Designing a nanobody against a membrane-binding protein from Woeseia oceani

The surface this nanobody covers is a face of beta strands and adjoining loops, where aromatic side chains lie among arginines. It belongs to a membrane-binding protein from Woeseia oceani, and the sequence shown may be just one domain. Every structure and outcome described here is computed, and none has been measured.

Target: MACLLLLLTPERYSVFAISPAAEVVDISQLTINNRTGKREYGNRPFSGEARSYFANGGLARAEQYADGRRHGYLRMWHENGQPAFESSYREGRREGPTTSWWSNGNIRTRTEYLDDKPNGVAWSWYRGGQKFKRYNYDAGEPVGLQQGWRTNGKLFSNFEYRNGRTYGLRNANLCIELDDEAFVLN

Starting nanobody: QVQLVESGGGLVQAGGSLRLSCAASGSSVSRLAVGWYRQAPGKQRELVAVIFSNGATDYADSVEGRSTISSDNAKNTVYLQLSSLKPEDTAVYYCNAFYEFLISPADVFDYWGQGTQVTVSS

Modelled complex:
Amino acid sequence: MACLLLLLTPERYSVFAISPAAEVVDISQLTINNRTGKREYGNRPFSGEARSYFANGGLARAEQYADGRRHGYLRMWHENGQPAFESSYREGRREGPTTSWWSNGNIRTRTEYLDDKPNGVAWSWYRGGQKFKRYNYDAGEPVGLQQGWRTNGKLFSNFEYRNGRTYGLRNANLCIELDDEAFVLN
Amino acid sequence: QVQLVESGGGLVQAGGSLRLSCAASGSSVSRLAVGWYRQAPGKQRELVAVIFSNGATDYADSVEGRSTISSDNAKNTVYLQLSSLKPEDTAVYYCNAFYEFLISPADVFDYWGQGTQVTVSS
């Protein structure tokens, strides 16, 4: 049986490890069972990897399934072959880090997920590689420190969420080093 | 799919001004971050200015104080006003748009216009 690792031969595709899958289908071949919400192939809940392609034939998307539910990775690529997106699912629900990249290969976002919701830290970066935002979430809700930077590294936004309210922190628009004493304490 | 069409480029004397326009379709600019990049011959494409969905703006140091980015939501258009132009501002200027937060995996893609040439003569 031929290994699917052939997709790792281009240097840009080597960012993702390709696991052997029991069955690989085109995403268009899956149907949704309206009573169960499960993805099906051949009138059975699908287990394997579903793929779609750009018009130029390049791999655009790959989603893993177990028993008709997302389970394993969901990956996407930019049309130039660079990685674009990766998340992980367990029994239909997103968990762990979700990462995205700009088409030039620079990291774009990294967000921690638990049970389909952002939970923990979320980072974003400008296309040039500079930090853009650092946000915090608890079960999908903004909490705690929220920061944003200009492309030149100056702090642009600096506030804290507590109990559904926002508290502005000093020097959000100034080029001044911030430490723990810059945050509002309750 | 988001589509972007730039206009307003051209030849201008040093010290002059231009307004570049980026007309968007397929999504409202109020849901997007919209930016301008430029690429001079032999150089990498670099950020010039960006306006975010909440109206916040950011500028490259090289154009800060000489540029203003703004949006007109009714026309679904983003403008870049450049003034006090210098020969080193000569480049192809590209409009770029992206979603600031990713609701679905397809939101990961960013969109580019075809570019408009700006040439600043000394």

Residues are numbered sequentially along each chain, without an antibody numbering scheme. At the start, the binder's CDR3 loop lies across the target's M76, F85, W102 and R108, its CDR2 meets the target's Y126, F132, R150 and F156, and its framework touches the target's R127 and T151. Each candidate makes substitutions in the binder and is compared with the best design so far, initially this starting sequence.

1. What happens when A56L, L102F and D107S are made together? In CDR2, A56 rests on the target's F156. In CDR3, L102 grazes the target's S100, R108 and T109, and D107 grazes that same arginine. Prediction: the candidate binds worse and is dropped. L56 keeps the old contact, F102 settles against the target's S100 and T109, and S107 remains marginal. The ring may be too bulky, or the negative charge may be missed, but the three effects cannot be separated.

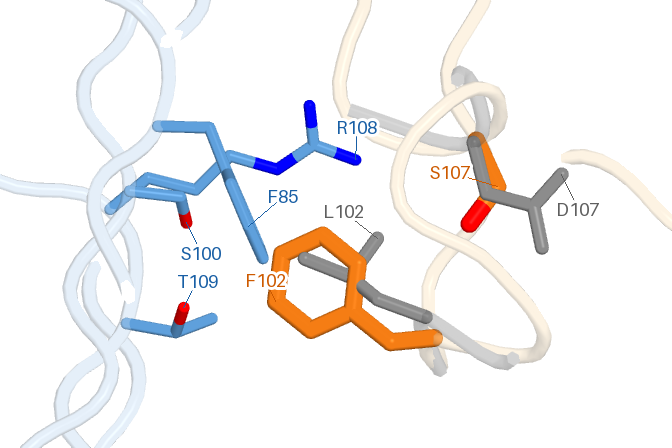
L102F and D107S near the target's F85, S100, R108 and T109, with old side chains in gray, new ones in orange and target residues in blue. These views use one predicted model apiece and draw its polar contacts as dashes; the discussion ignores those that don't recur across predictions.

2. What does S53R do at a CDR2 position that has no steady contact with the target? Prediction: binding is about the same, and the serine stays. R53 only brushes the target's D180, probably too loosely for the opposite charges to matter. Elsewhere, the binder's T57 gains a backbone hydrogen bond to the target's R150, and its E100 a salt bridge with the target's K133, without evident benefit.

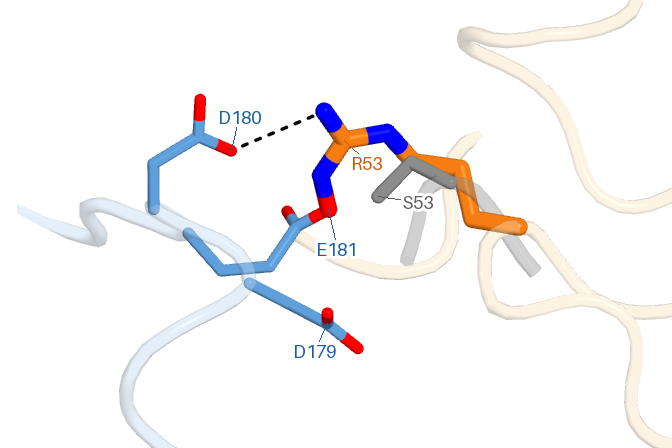
S53R beside the target's D179, D180 and E181.

3. How does L102I fare, changing only the shape of the leucine that skims the target's S100, R108 and T109? Prediction: it binds worse, so it is set aside. I102 leans on the target's F85, and although several contacts appear elsewhere, the binder's F109 leaves the target's H78. The contacts do not clearly explain the loss, though isoleucine's shape may fit this spot poorly.

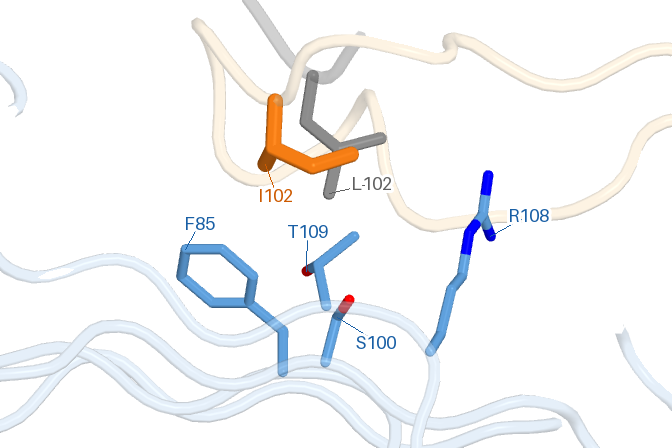
L102I with the target's F85, S100, R108 and T109.

4. What about combining N54D, L102V and D110E? N54, in CDR2, has no steady partner, and L102 has only its light contacts. D110, in CDR3, lies against the target's W102 and forms a salt bridge with its R127. Prediction: this candidate binds better and becomes the best design so far. The pose shifts. D54 pairs with the target's K133, touches its F156 and makes a backbone hydrogen bond to its N171. V102 nestles against the target's F85, S100 and R108, while E110 keeps both old partners. The binder's E100 also pairs with the target's K133, and its F101 reaches the target's A122 and W123. Charge pairing and a compact valine may both help, but neither is tested alone.

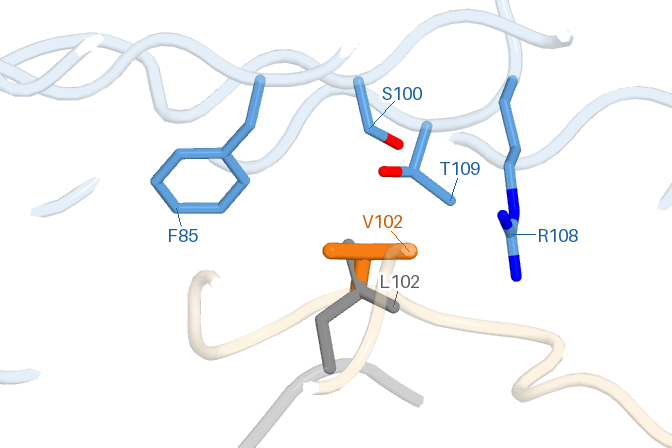
L102V with the target's F85, S100, R108 and T109.

5. How do E100Y and S104L affect CDR3? E100 lies on the target's F132 and pairs with its K133, whereas S104 hardly meets the target's F85 and R94. Prediction: the pair binds worse and is not kept. Y100 retains the phenylalanine contact but cannot form the salt bridge, L104 adds no firm contact, and the binder's F101 loses the target's A122 and W123. The missing charge is a plausible cause, although the leucine could contribute.

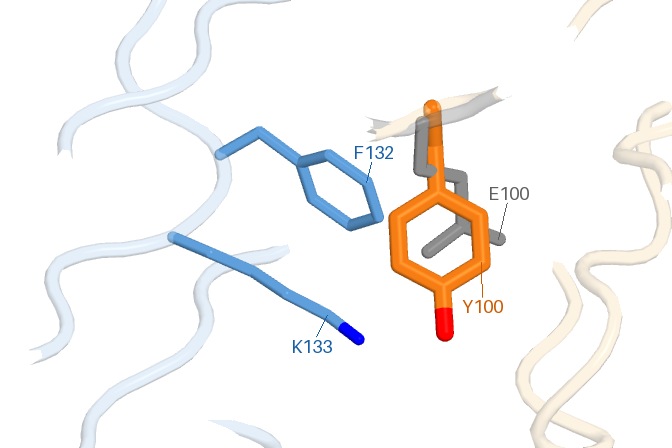
E100Y beside the target's F132 and K133.

6. What follows from I103W, at a CDR3 position held by a backbone hydrogen bond to the target's R94? Prediction: the candidate binds better and is carried forward as the best design so far. W103 preserves that bond and spreads over the target's T111, A122 and Y137. This substitution is made alone, so the gain belongs to it, probably because the broad indole ring covers surface that isoleucine cannot reach.

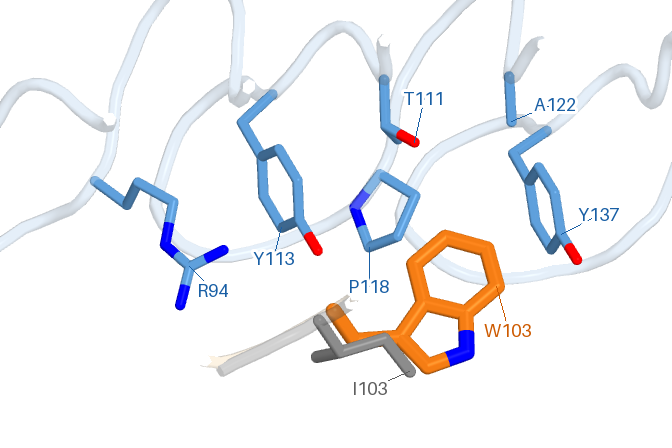
I103W among the target's R94, T111, Y113, P118, A122 and Y137.

7. What is the effect of F52L in CDR2, where the phenylalanine sits against the target's Y126 and F132? Prediction: binding is essentially unchanged, and F52 remains. L52 keeps the target's F132 and trades its Y126 for its F156. This aromatic patch seems to accept either hydrophobic side chain.

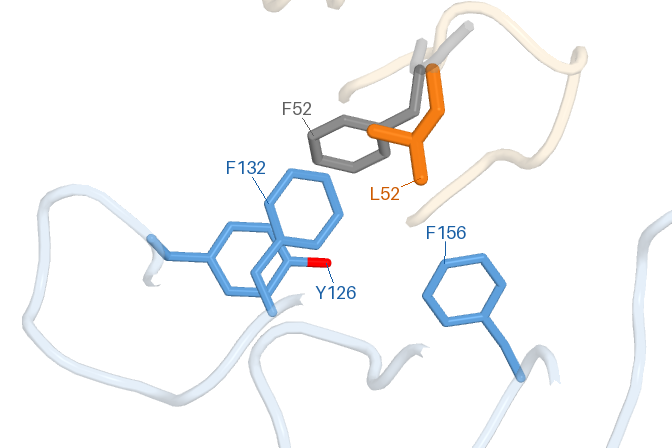
F52L with the target's Y126, F132 and F156.

8. Does E100D matter, shortening the acid that touches the target's F132 and pairs with its K133? Prediction: there is no clear difference, so the glutamate stays. D100 makes both contacts too. Together with candidate 5, this suggests that charge matters more here than exact length.

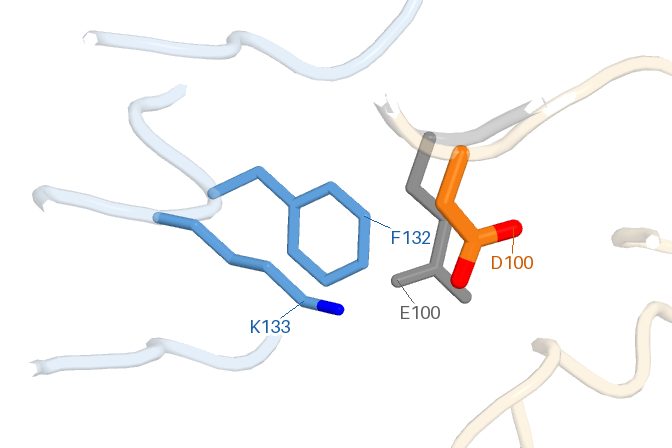
E100D beside the target's F132 and K133.

9. Where do D54N and W103T lead? D54 pairs with the target's K133 and touches its F156. W103 covers the target's T111, A122 and Y137, with its backbone bonded to the target's R94. Prediction: the candidate binds worse and is discarded. Neutral N54 loses the salt bridge and only grazes the phenylalanine, while T103 keeps just the backbone bond. Either loss could account for the result.

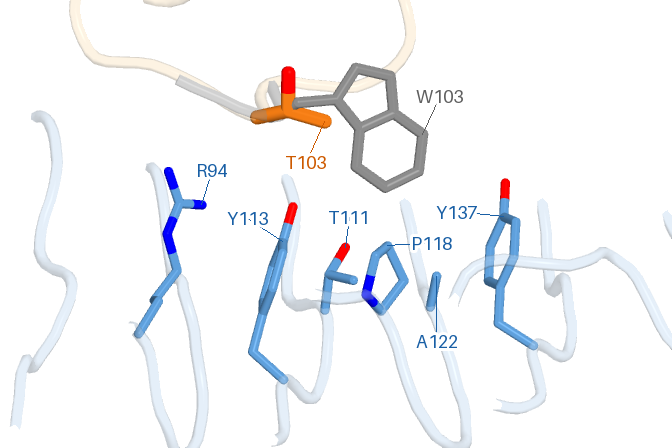
W103T among the target's R94, T111, Y113, P118, A122 and Y137.

10. And N96Q with W103L? N96, at the base of CDR3, lightly touches the target's R127, and W103 has the contacts just described. Prediction: these bind worse, leaving the best design so far as it is. Q96 only skims the target's W102 and R127. L103 holds the backbone bond but loses the ring's packing, and other contacts rearrange. Although two residues change, the result fits the idea that position 103 needs breadth as well as hydrophobicity.

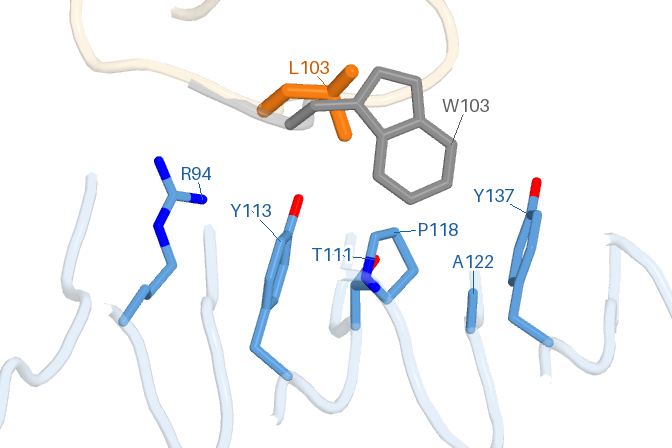
W103L among the target's R94, T111, Y113, P118, A122 and Y137.

11. What if D54N is joined by V102I? D54 contacts the target's K133 and F156, and V102 now fits against the target's F85, S100, R108 and T109. Prediction: binding is worse, and neither is adopted. N54 still touches the phenylalanine but has no salt bridge, while I102 keeps the valine's partners. The lost charge may be responsible, though isoleucine also fared poorly in candidate 3, so its extra carbon could share the blame.

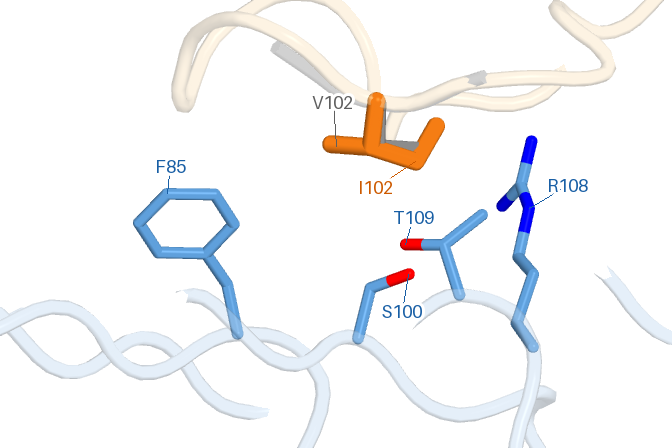
V102I with the target's F85, S100, R108 and T109.

12. How does S53R behave in the present design, accompanied by F98Y? S53 is now in slight contact with the target's K133, and F98, in CDR3, rests on the target's W102. Prediction: the candidate binds better and takes over as the best design so far. R53 forms salt bridges with the target's D180 and E181, on a helical stretch. Y98 keeps the tryptophan contact, and the binder's framework Y37 gains a hydrogen bond to the target's R127, while its A56 and T57 lose contacts. The new charge pairs are an appealing explanation, but S53R alone made no difference in candidate 2, so the tyrosine or the intervening substitutions may be needed.

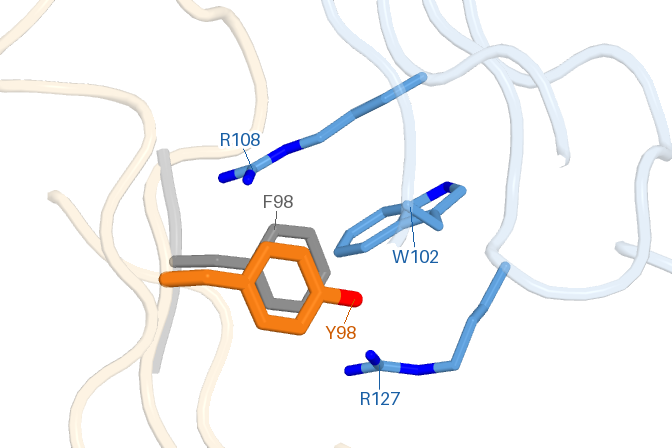
F98Y near the target's W102, R108 and R127.

13. What comes of W103P and D107P in CDR3? W103 now packs against the target's T111, P118, A122, Y137 and A182 and has hydrogen bonds with its R94, Y113 and E181. D107 merely brushes the target's R108. Prediction: this candidate binds far worse and is rejected. The pose shifts, P103 retains only the target's Y137, and P107 meets the target's M76 and F85. The binder's E100 also loses its salt bridge. Proline restricts the backbone and has no amide hydrogen to donate, so loop distortion probably compounds the loss of the indole.

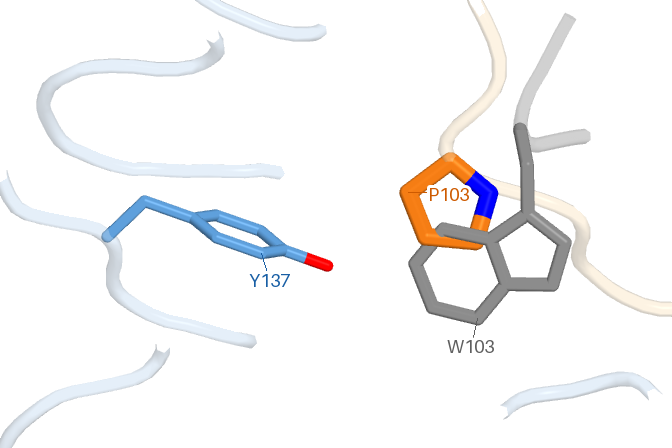
W103P and the target's Y137, with the old binder laid onto the new pose.

14. What does P105E bring to the CDR3 position that lies on the target's R61, L74 and F85? Prediction: binding stays about level, and the proline is retained. E105 forms salt bridges with the target's R61, R70 and R94 and packs against its L74, M76 and F85. These attractions may be offset by the cost of stripping water from the charges and giving up proline's rigidity.

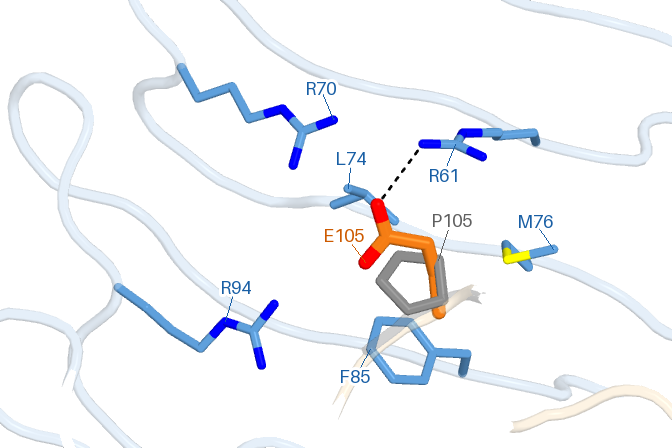
P105E among the target's R61, R70, L74, M76, F85 and R94.

15. What does S104D change, given that the serine only grazes the target's F85, R94 and N186? Prediction: the candidate binds about as well and is not taken up. D104 pairs with the target's R94, but perhaps gains little over the interactions both charges already have with water.

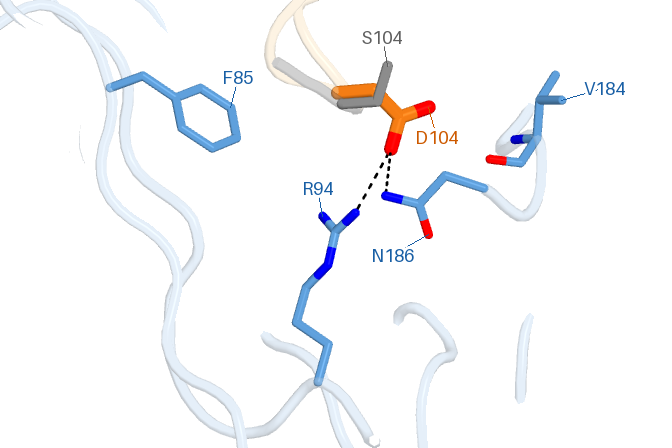
S104D near the target's F85, R94, V184 and N186.

The best design overall is candidate 12, which carries S53R, N54D, F98Y, L102V, I103W and D110E. It is predicted to bind far better than the starting nanobody, with a confidently modelled interface.

Final nanobody: QVQLVESGGGLVQAGGSLRLSCAASGSSVSRLAVGWYRQAPGKQRELVAVIFRDGATDYADSVEGRSTISSDNAKNTVYLQLSSLKPEDTAVYYCNAYYEFVWSPADVFEYWGQGTQVTVSS

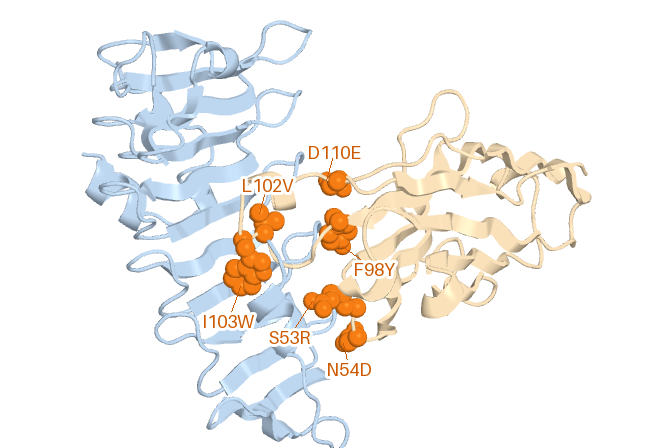
The whole final complex, with the target in pale blue, the binder in pale orange and side chains that differ from the start as orange spheres.

For this target, the predictions favor a largely hydrophobic CDR3 flanked by matching charges. The clearest preference is tryptophan at binder position 103, covering the target's T111, P118, A122 and Y137. Beside it, a compact valine at 102 appears to suit the target's F85, S100, R108 and T109. The binder's Y98, F101, V108 and F109 supply further packing, and the backbones of its Y99 and V108 bond to the target's R108. Binder position 52 accepts phenylalanine or leucine.

Among charges, the predictions favor glutamate or aspartate at binder position 100, facing the target's K133, and an acid at 54, which pairs with the target's R150 in the final model. The binder's E110 meets the target's R127, and its R53 meets the target's D180 and E181, though the evidence for these charges comes mostly from combined substitutions. Extra acids at binder positions 104 and 105 bring no predicted gain. The models argue against shrinking the side chain at 103, enlarging the one at 102, neutralizing 54 or 100, and placing prolines at 103 and 107 together.